The target is a DUF1353 domain-containing protein from a Verrucomicrobiota bacterium. Its site is mostly helical and rich in aromatic side chains, and the binder is a 75-residue minibinder.

Target sequence: MSDQFLNELNLWCLSRQEAIAATGNANSPYFKLITPLQYRSTLLGGIIEVPKDFLSDLGSIPRTVWWWLSPDDYDISYPSVVHDYIYKQKGDLSAQQLPQKRVNRETADRVLREAMAAVGASGFRQTVVYNAVRTFGPRW

Starting binder sequence: SDYYYYEFGNPGYPGRVEILIVELVRAAYLGDAKALEKTYKELIAEAKKYPSADMKRARVGATEFYEKVKRKLAQ

Structure prediction before any mutation:
Amino acid sequence: MSDQFLNELNLWCLSRQEAIAATGNANSPYFKLITPLQYRSTLLGGIIEVPKDFLSDLGSIPRTVWWWLSPDDYDISYPSVVHDYIYKQKGDLSAQQLPQKRVNRETADRVLREAMAAVGASGFRQTVVYNAVRTFGPRW
Amino acid sequence: SDYYYYEFGNPGYPGRVEILIVELVRAAYLGDAKALEKTYKELIAEAKKYPSADMKRARVGATEFYEKVKRKLAQ
Repeated sequence: MSDQFLNELNLWCLSRQEAIAATGNANSPYFKLITPLQYRSTLLGGIIEVPKDFLSDLGSIPRTVWWWLSPDDYDISYPSVVHDYIYKQKGDLSAQQLPQKRVNRETADRVLREAMAAVGASGFRQTVVYNAVRTFGPRW
Repeated sequence: SDYYYYEFGNPGYPGRVEILIVELVRAAYLGDAKALEKTYKELIAEAKKYPSADMKRARVGATEFYEKVKRKLAQ
């Protein structure tokens, strides 16, 4: 198991009613972090913290990945939350204790690959997921 | 292009293998079952040129990806 993830991922899967109340969206599952998730990134030069109460739909990852991998697979579950956070912030990391205060989409996607490597994902899985987000990830 | 291979500073797969992975992802995303099958077969053939443990794992991974995406596209 990776020592780059400093704590366990603890998610609350929102009911439809909860998701509507929080986001206005009834058609996507949402997950709320009930504790922060901290990832030590060599690429970012420090620890990025996904805060408690962050709402993730894992929407930074193209749906084709989820046809192939389970969202609870350790190769992608922790990394995908970090990636979705950076995407939802549109690369604004100024609230973090990091030297880079703003990153672009390519850097966010490289962080996803780095995190997958850190949890032991195969080179094939890293390559497919990285190319999926580079090519088909949401723009910002 | 092959330049994705060098962006992170880590070696990926040999050039054509990497390109075929990109094309496989594209075919899957676009829902193009014919391109998916064609690209998968080319990827397996290209990967077999490299007799390493990493490449054997890549072929297993590619097969898993192809079968799951193919199944999804057939729904």

The site includes the target's W67 and W68, its helical stretch from G123 to F136, and its loop residues P62 and S122. The binder faces it mainly with helices 2 and 4. All structures and outcomes here come from computation, and none is measured. Each variant is built on the best design so far, called the template, and compared with it.

What happens when the binder takes A62Y+K68E?

Prediction: The variant ranks far worse. In the template, A62 rests against the target's F124, while K68 lies on the target's W68 and hydrogen-bonds to its backbone. The variant has no reliable placement on the target. Added bulk or the reversed charge could be responsible, and the pair cannot tell us which.

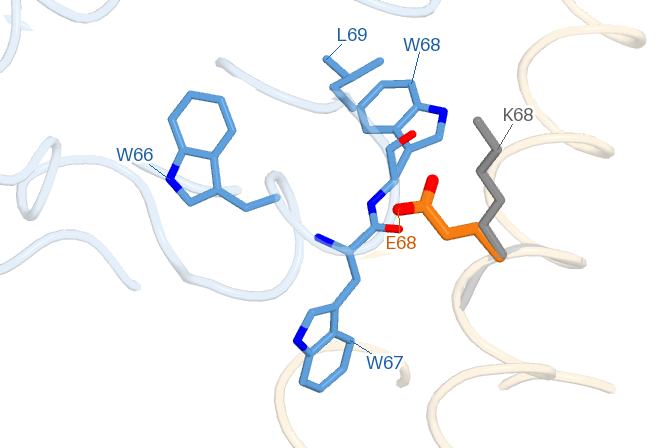
K68E laid onto the template's pose near target W66, W67, W68 and L69, with the old side chain gray, the new one orange and target residues blue. Each close-up shows one of several predicted models, with close polar atoms joined by dashes; the text goes by what most predictions agree on, which may be fewer bonds.

How does I21H in helix 2 fare?

Prediction: It is expected to be a much weaker binder. I21 nestles among the target's F124, T127 and V128, and with histidine there no dependable pose emerges. A flat, polar ring probably suits this largely nonpolar patch less well than a branched hydrocarbon.

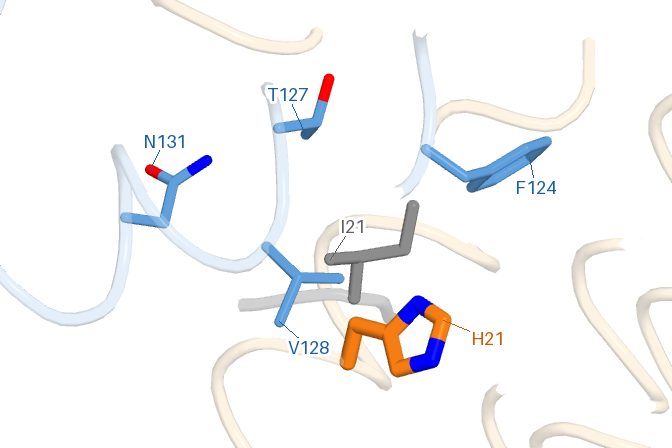
I21H beside target F124, T127, V128 and N131.

What does Y13E do in the binder's loop?

Prediction: Predicted affinity decreases sharply. Y13 covers the target's G123, F124 and T127 and forms a hydrogen bond to the backbone of F124. With glutamate, the binding mode becomes uncertain. The likely cost is the loss of both the ring's broad surface and the hydroxyl that can donate a hydrogen bond.

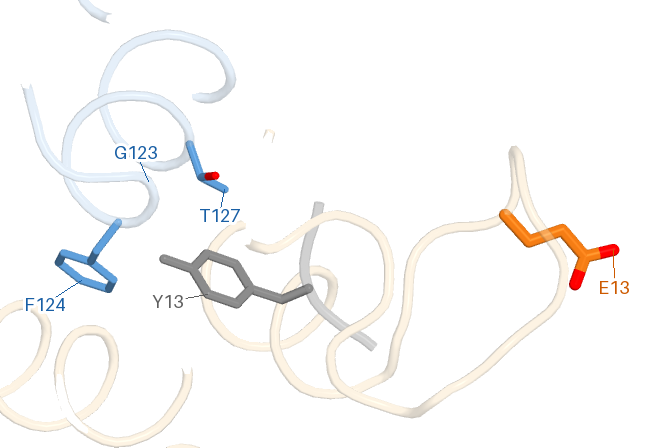
Y13E laid onto the template's pose by target G123, F124 and T127.

What follows from V25W+K72Y?

Prediction: This pair is predicted to bind far worse. V25 sits among the target's V128, A132 and F136, and K72 leans on the target's W67. The variant cannot be placed with confidence. Tryptophan may overfill the space that valine occupies, although the tyrosine could also contribute.

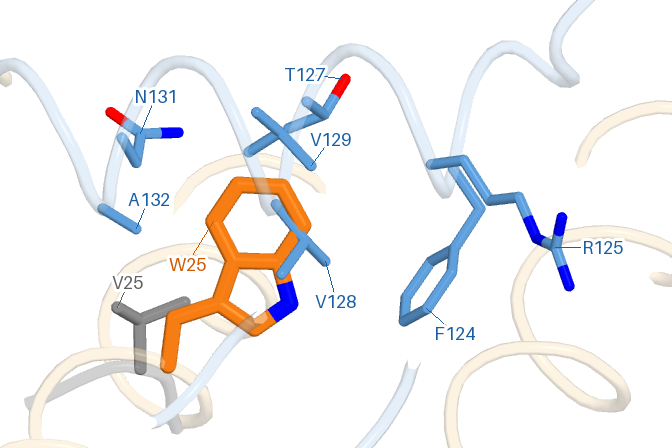
V25W laid onto the template's pose near target V128, N131 and A132.

Where does I21Y+R26N rank?

Prediction: It ranks far worse than the template. The substitutions replace the isoleucine on the target's F124, T127 and V128 and the arginine on its F136, and leave no trustworthy pose. A ring may again fit poorly at position 21, or asparagine may be too short at 26.

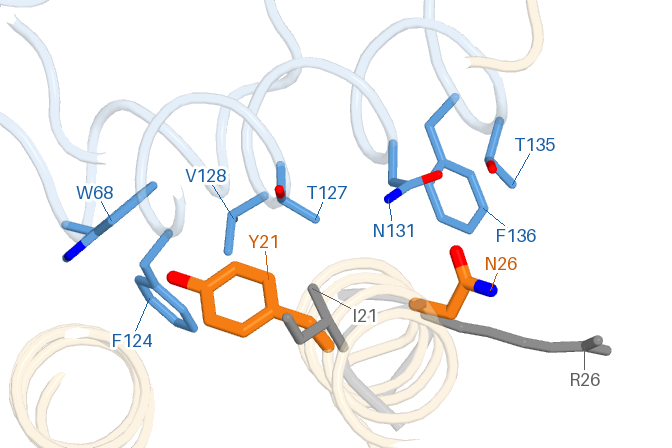
I21Y+R26N laid onto the template's pose near target F124, T127, V128 and F136.

What is the effect of V25F+K68R?

Prediction: A large decrease in affinity is predicted. The pose is again unresolved. Arginine preserves the charge of the lysine on the target's W68, so suspicion falls more on the ring that must fit where valine meets target V128, A132 and F136. This remains an inference, since neither substitution is tried alone.

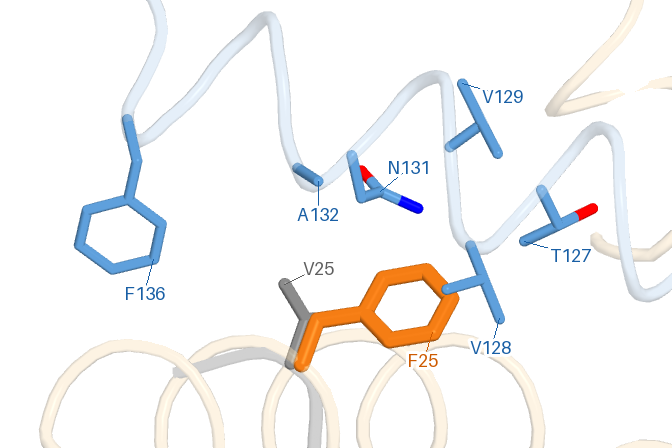
V25F laid onto the template's pose near target V128, A132 and F136.

What does A62Y do by itself?

Prediction: The variant is expected to be a far weaker binder. It adopts a different pose, in which Y62 touches the target's W67 and hydrogen-bonds to the backbone of target R63. Alanine's place against the target's F124 apparently has too little room for tyrosine. This substitution alone could account for the A62Y+K68E result, leaving the effect of K68E unknown.

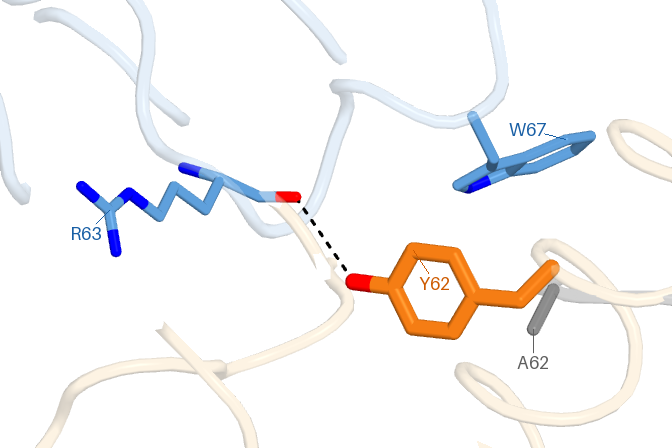
A62Y with the old binder laid onto the new pose, beside target R63 and W67.

How does the binder respond to R26M?

Prediction: It is predicted to bind much worse. R26 lies against the target's F136, and methionine yields no credible pose despite being long and flexible. Nonpolar contact therefore seems insufficient. Arginine's positive charge may favor the aromatic ring, though the contacts do not establish that.

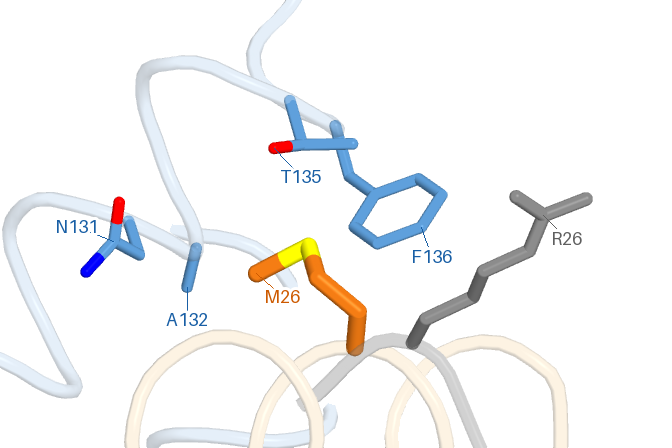
R26M laid onto the template's pose near target N131, A132, T135 and F136.

What comes of E18T+F65Q?

Prediction: The variant ranks much worse. E18 only grazes the target's T127 and N131, whereas F65 in helix 4 contacts its W68, F124 and V128. The variant's placement is unreliable. Putting a polar amide into that hydrophobic cluster is the likelier cause, but the two effects are not separated.

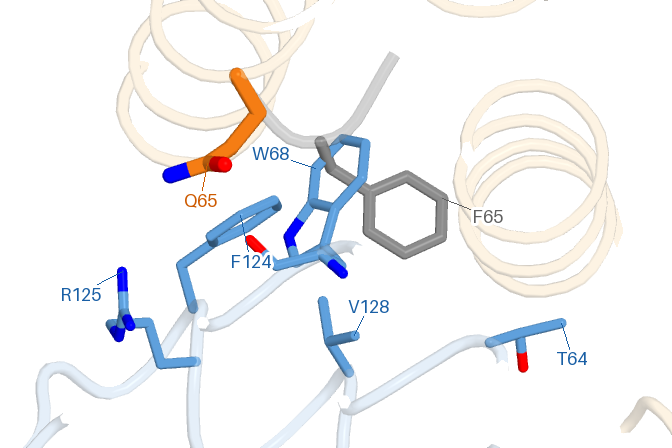
F65Q among target T64, W68, F124, R125 and V128.

What about R26L+F65R?

Prediction: Predicted affinity decreases greatly. No convincing pose remains once the arginine on the target's F136 and the phenylalanine on its W68, F124 and V128 are replaced. Either could matter: leucine removes the same charge that methionine does, and arginine at 65 brings a charge into nonpolar surroundings.

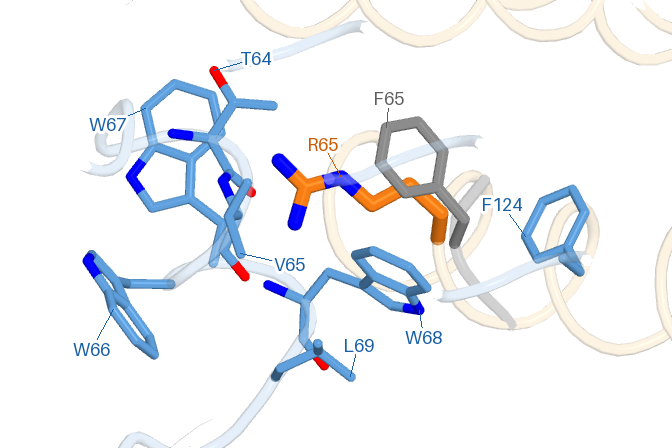
R26L+F65R's arginine substitution, F65R, laid onto the template's pose near target W67, W68 and F124.

How does E7D+F8Y in helix 1 compare?

Prediction: This variant is predicted to bind far worse. E7 sits near the like-charged target E106 and hydrogen-bonds to target Y130, while D7 only brushes target R110. F8 contacts the target's L43, R110, R113 and E114, of which Y8 keeps just R110.

Elsewhere, the binder's V25 and A28 gain contact with target W68, but Y13 loses target T127 and V25 loses target F136. Two chemically modest substitutions thus seem to disturb the fit well beyond their own helix.

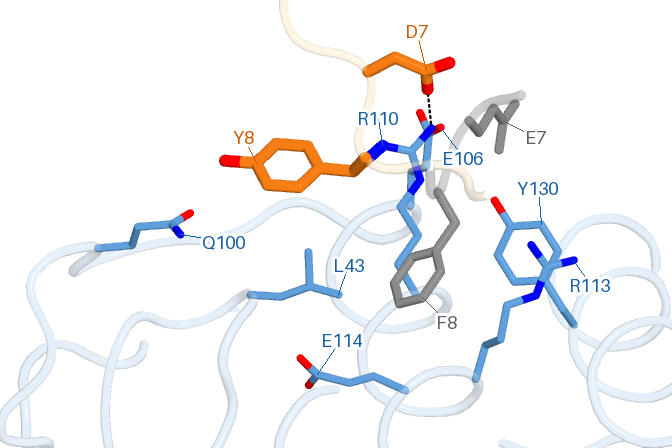
E7D+F8Y near target L43, E106, R110, R113, E114 and Y130.

What does V22N in helix 2 bring?

Prediction: The variant ranks better and becomes the template. V22 simply rests on the target's N131, whereas N22 keeps that contact and adds a hydrogen bond to it. Matching an amide with an amide plausibly suits this polar spot beside the hydrophobic patch.

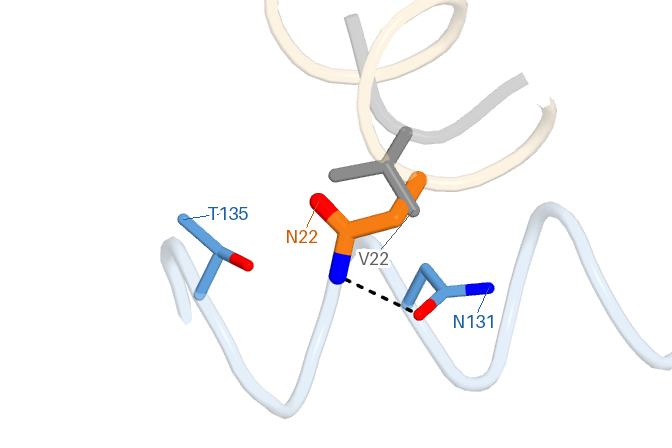
V22N beside target N131 and T135.

What happens with E18Q+V69M?

Prediction: Predicted affinity is about the same, so the template stays. E18 skims the target's R113 and T127, and Q18 skims only T127. M69 keeps valine's contact with the target's W67 and also reaches its W68. Both positions appear to have some latitude, and the extra contact brings no evident benefit in this pair.

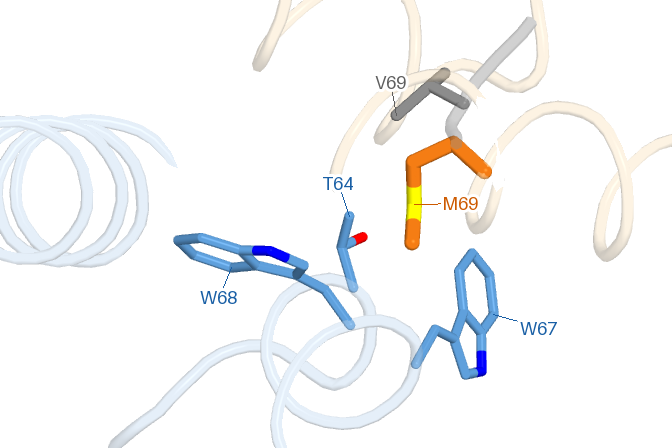
V69M near target T64, W67 and W68.

How does G61M+K68L in helix 4 fare?

Prediction: It is expected to be a much weaker binder. G61 hardly meets the target's F124, while M61 presses on its S122, F124 and R125. L68 touches the target's W68 but cannot make lysine's hydrogen bond to that backbone.

The binder's N22 also switches its hydrogen bond from target N131 to T135, and Y29 gains a backbone hydrogen bond with target R63. Crowding at 61 or the lost bond at 68 may outweigh the added contacts.

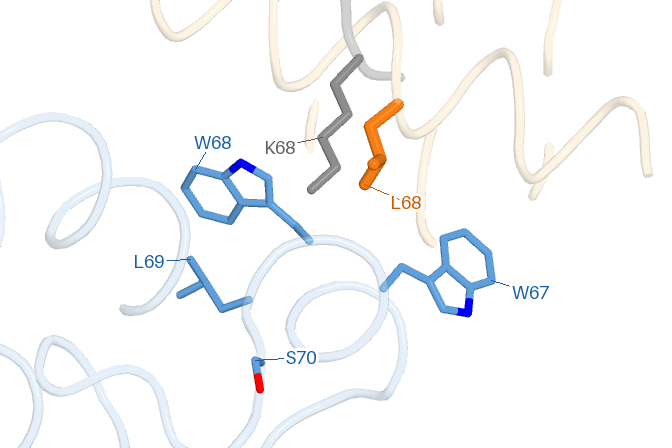
K68L beside target W67, W68, L69 and S70.

What is the effect of Y29L?

Prediction: The variant ranks far worse. Y29 contacts the target's P62 and F136, and leucine keeps both while adding target T64 and A132. The binder's F8 and L30 also gain contacts, with target L43 and F136 respectively. These contacts do not explain the drop, though a flat ring may suit proline and phenylalanine better than leucine does.

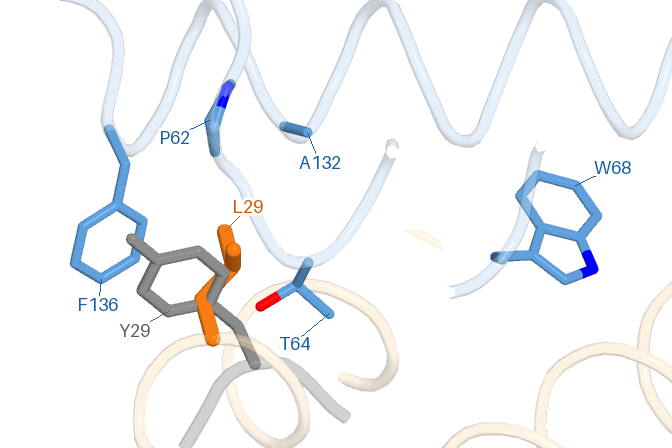
Y29L near target P62, T64, A132 and F136.

What does I21T do?

Prediction: Predicted affinity decreases steeply. The pose shifts, and threonine retains only the target's T127, losing isoleucine's contacts with F124 and V128. Threonine is branched like isoleucine, but smaller and polar. Taken with histidine and tyrosine, it suggests that this position needs both nonpolar character and the appropriate size.

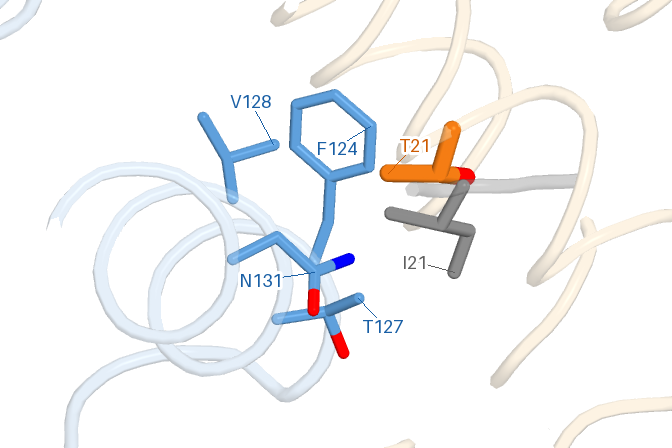
I21T beside target F124, T127, V128 and N131.

Where does Y13H+K68L stand?

Prediction: It is predicted to bind much worse. The template has Y13 hydrogen-bonded to the backbone of target F124 and K68 to that of target W68, while the variant has no well-defined pose. Histidine is shorter than tyrosine and leucine's side chain cannot donate a hydrogen bond, so both links may be lost. Their separate costs are unknown.

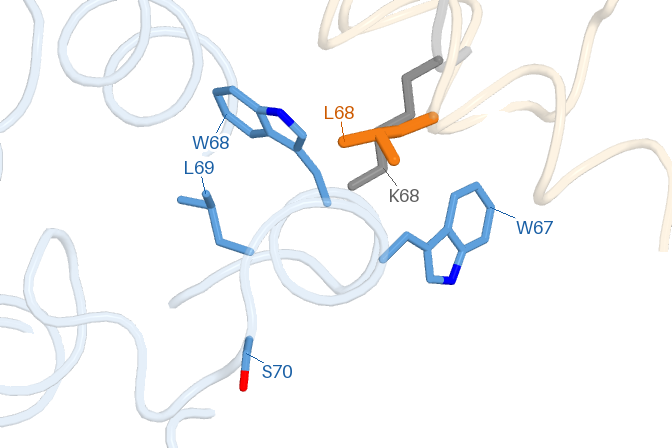
K68L near target W67, W68, L69 and S70.

What follows from L30H+R57E?

Prediction: This variant is expected to be a stronger binder and becomes the template, retaining V22N. Neither L30 nor R57 has a consistent target contact. After a shift in pose, H30 just brushes the target's F136 and E57 rests on its S122. The new contacts at the margins or the adjusted seating may help, but neither substitution can be credited alone.

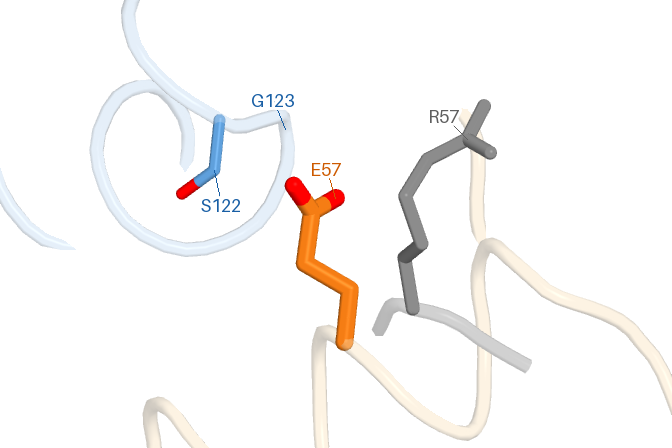
R57E beside target S122 and G123.

How does K72R compare?

Prediction: It ranks about the same, and the template is kept. Arginine lies on the target's W67 just as lysine does. Both offer a long chain with a positive tip, which probably makes them interchangeable against this ring.

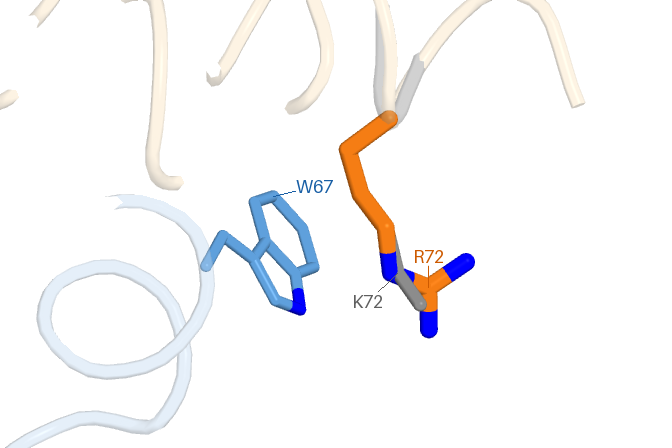
K72R against target W67.

The best design is the starting binder with V22N+L30H+R57E. It ranks far better than the start, and its interface is predicted with confidence.

Final binder sequence: SDYYYYEFGNPGYPGRVEILINELVRAAYHGDAKALEKTYKELIAEAKKYPSADMKEARVGATEFYEKVKRKLAQ

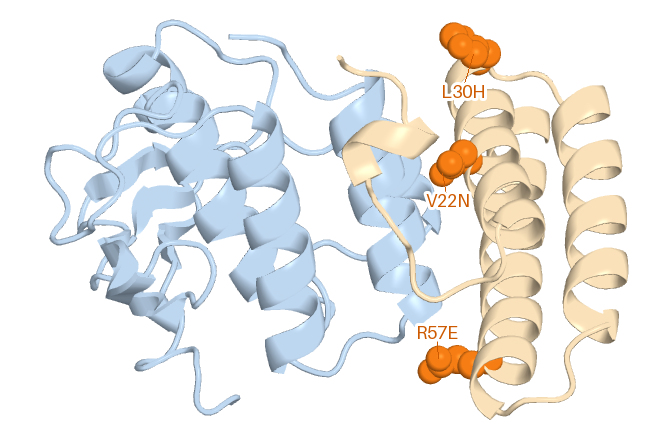
The whole final complex, with the target pale blue, the binder pale orange and the side chains that differ from the start as orange spheres.

What does this target want from a binder? The predictions favor a closely fitted hydrophobic center. The binder's I21 supplies a branched nonpolar side chain for target F124, T127 and V128, and a small A62 sits against target F124. With less certainty, because they are changed only in pairs, V25 should stay compact against target V128, A132 and F136, and F65 should stay aromatic against target W68, F124 and V128.

Around this center, the predictions favor tyrosine at binder position 13, bonded to the target's F124 backbone, arginine at 26 on target F136, and tyrosine at 29 on target P62 and F136. Helix 4 covers the target's W67 with V69, L73 and either lysine or arginine at 72. Its K68 bonds to the backbone of target W68 and seems worth keeping, although it is never changed alone. Its E64, which is untested, forms a salt bridge with target R125.

The predicted gains come from polar side chains at the margins: asparagine at binder position 22, and histidine at 30 together with glutamate at 57. The bond from N22 to target N131 is not among the main contacts of the final pose, so its lasting role is uncertain. The predictions argue against bulky rings at binder positions 21, 25 and 62, polar replacements in the hydrophobic center, and altering E7 and F8 together. They also warn against judging a substitution by how many target residues it touches.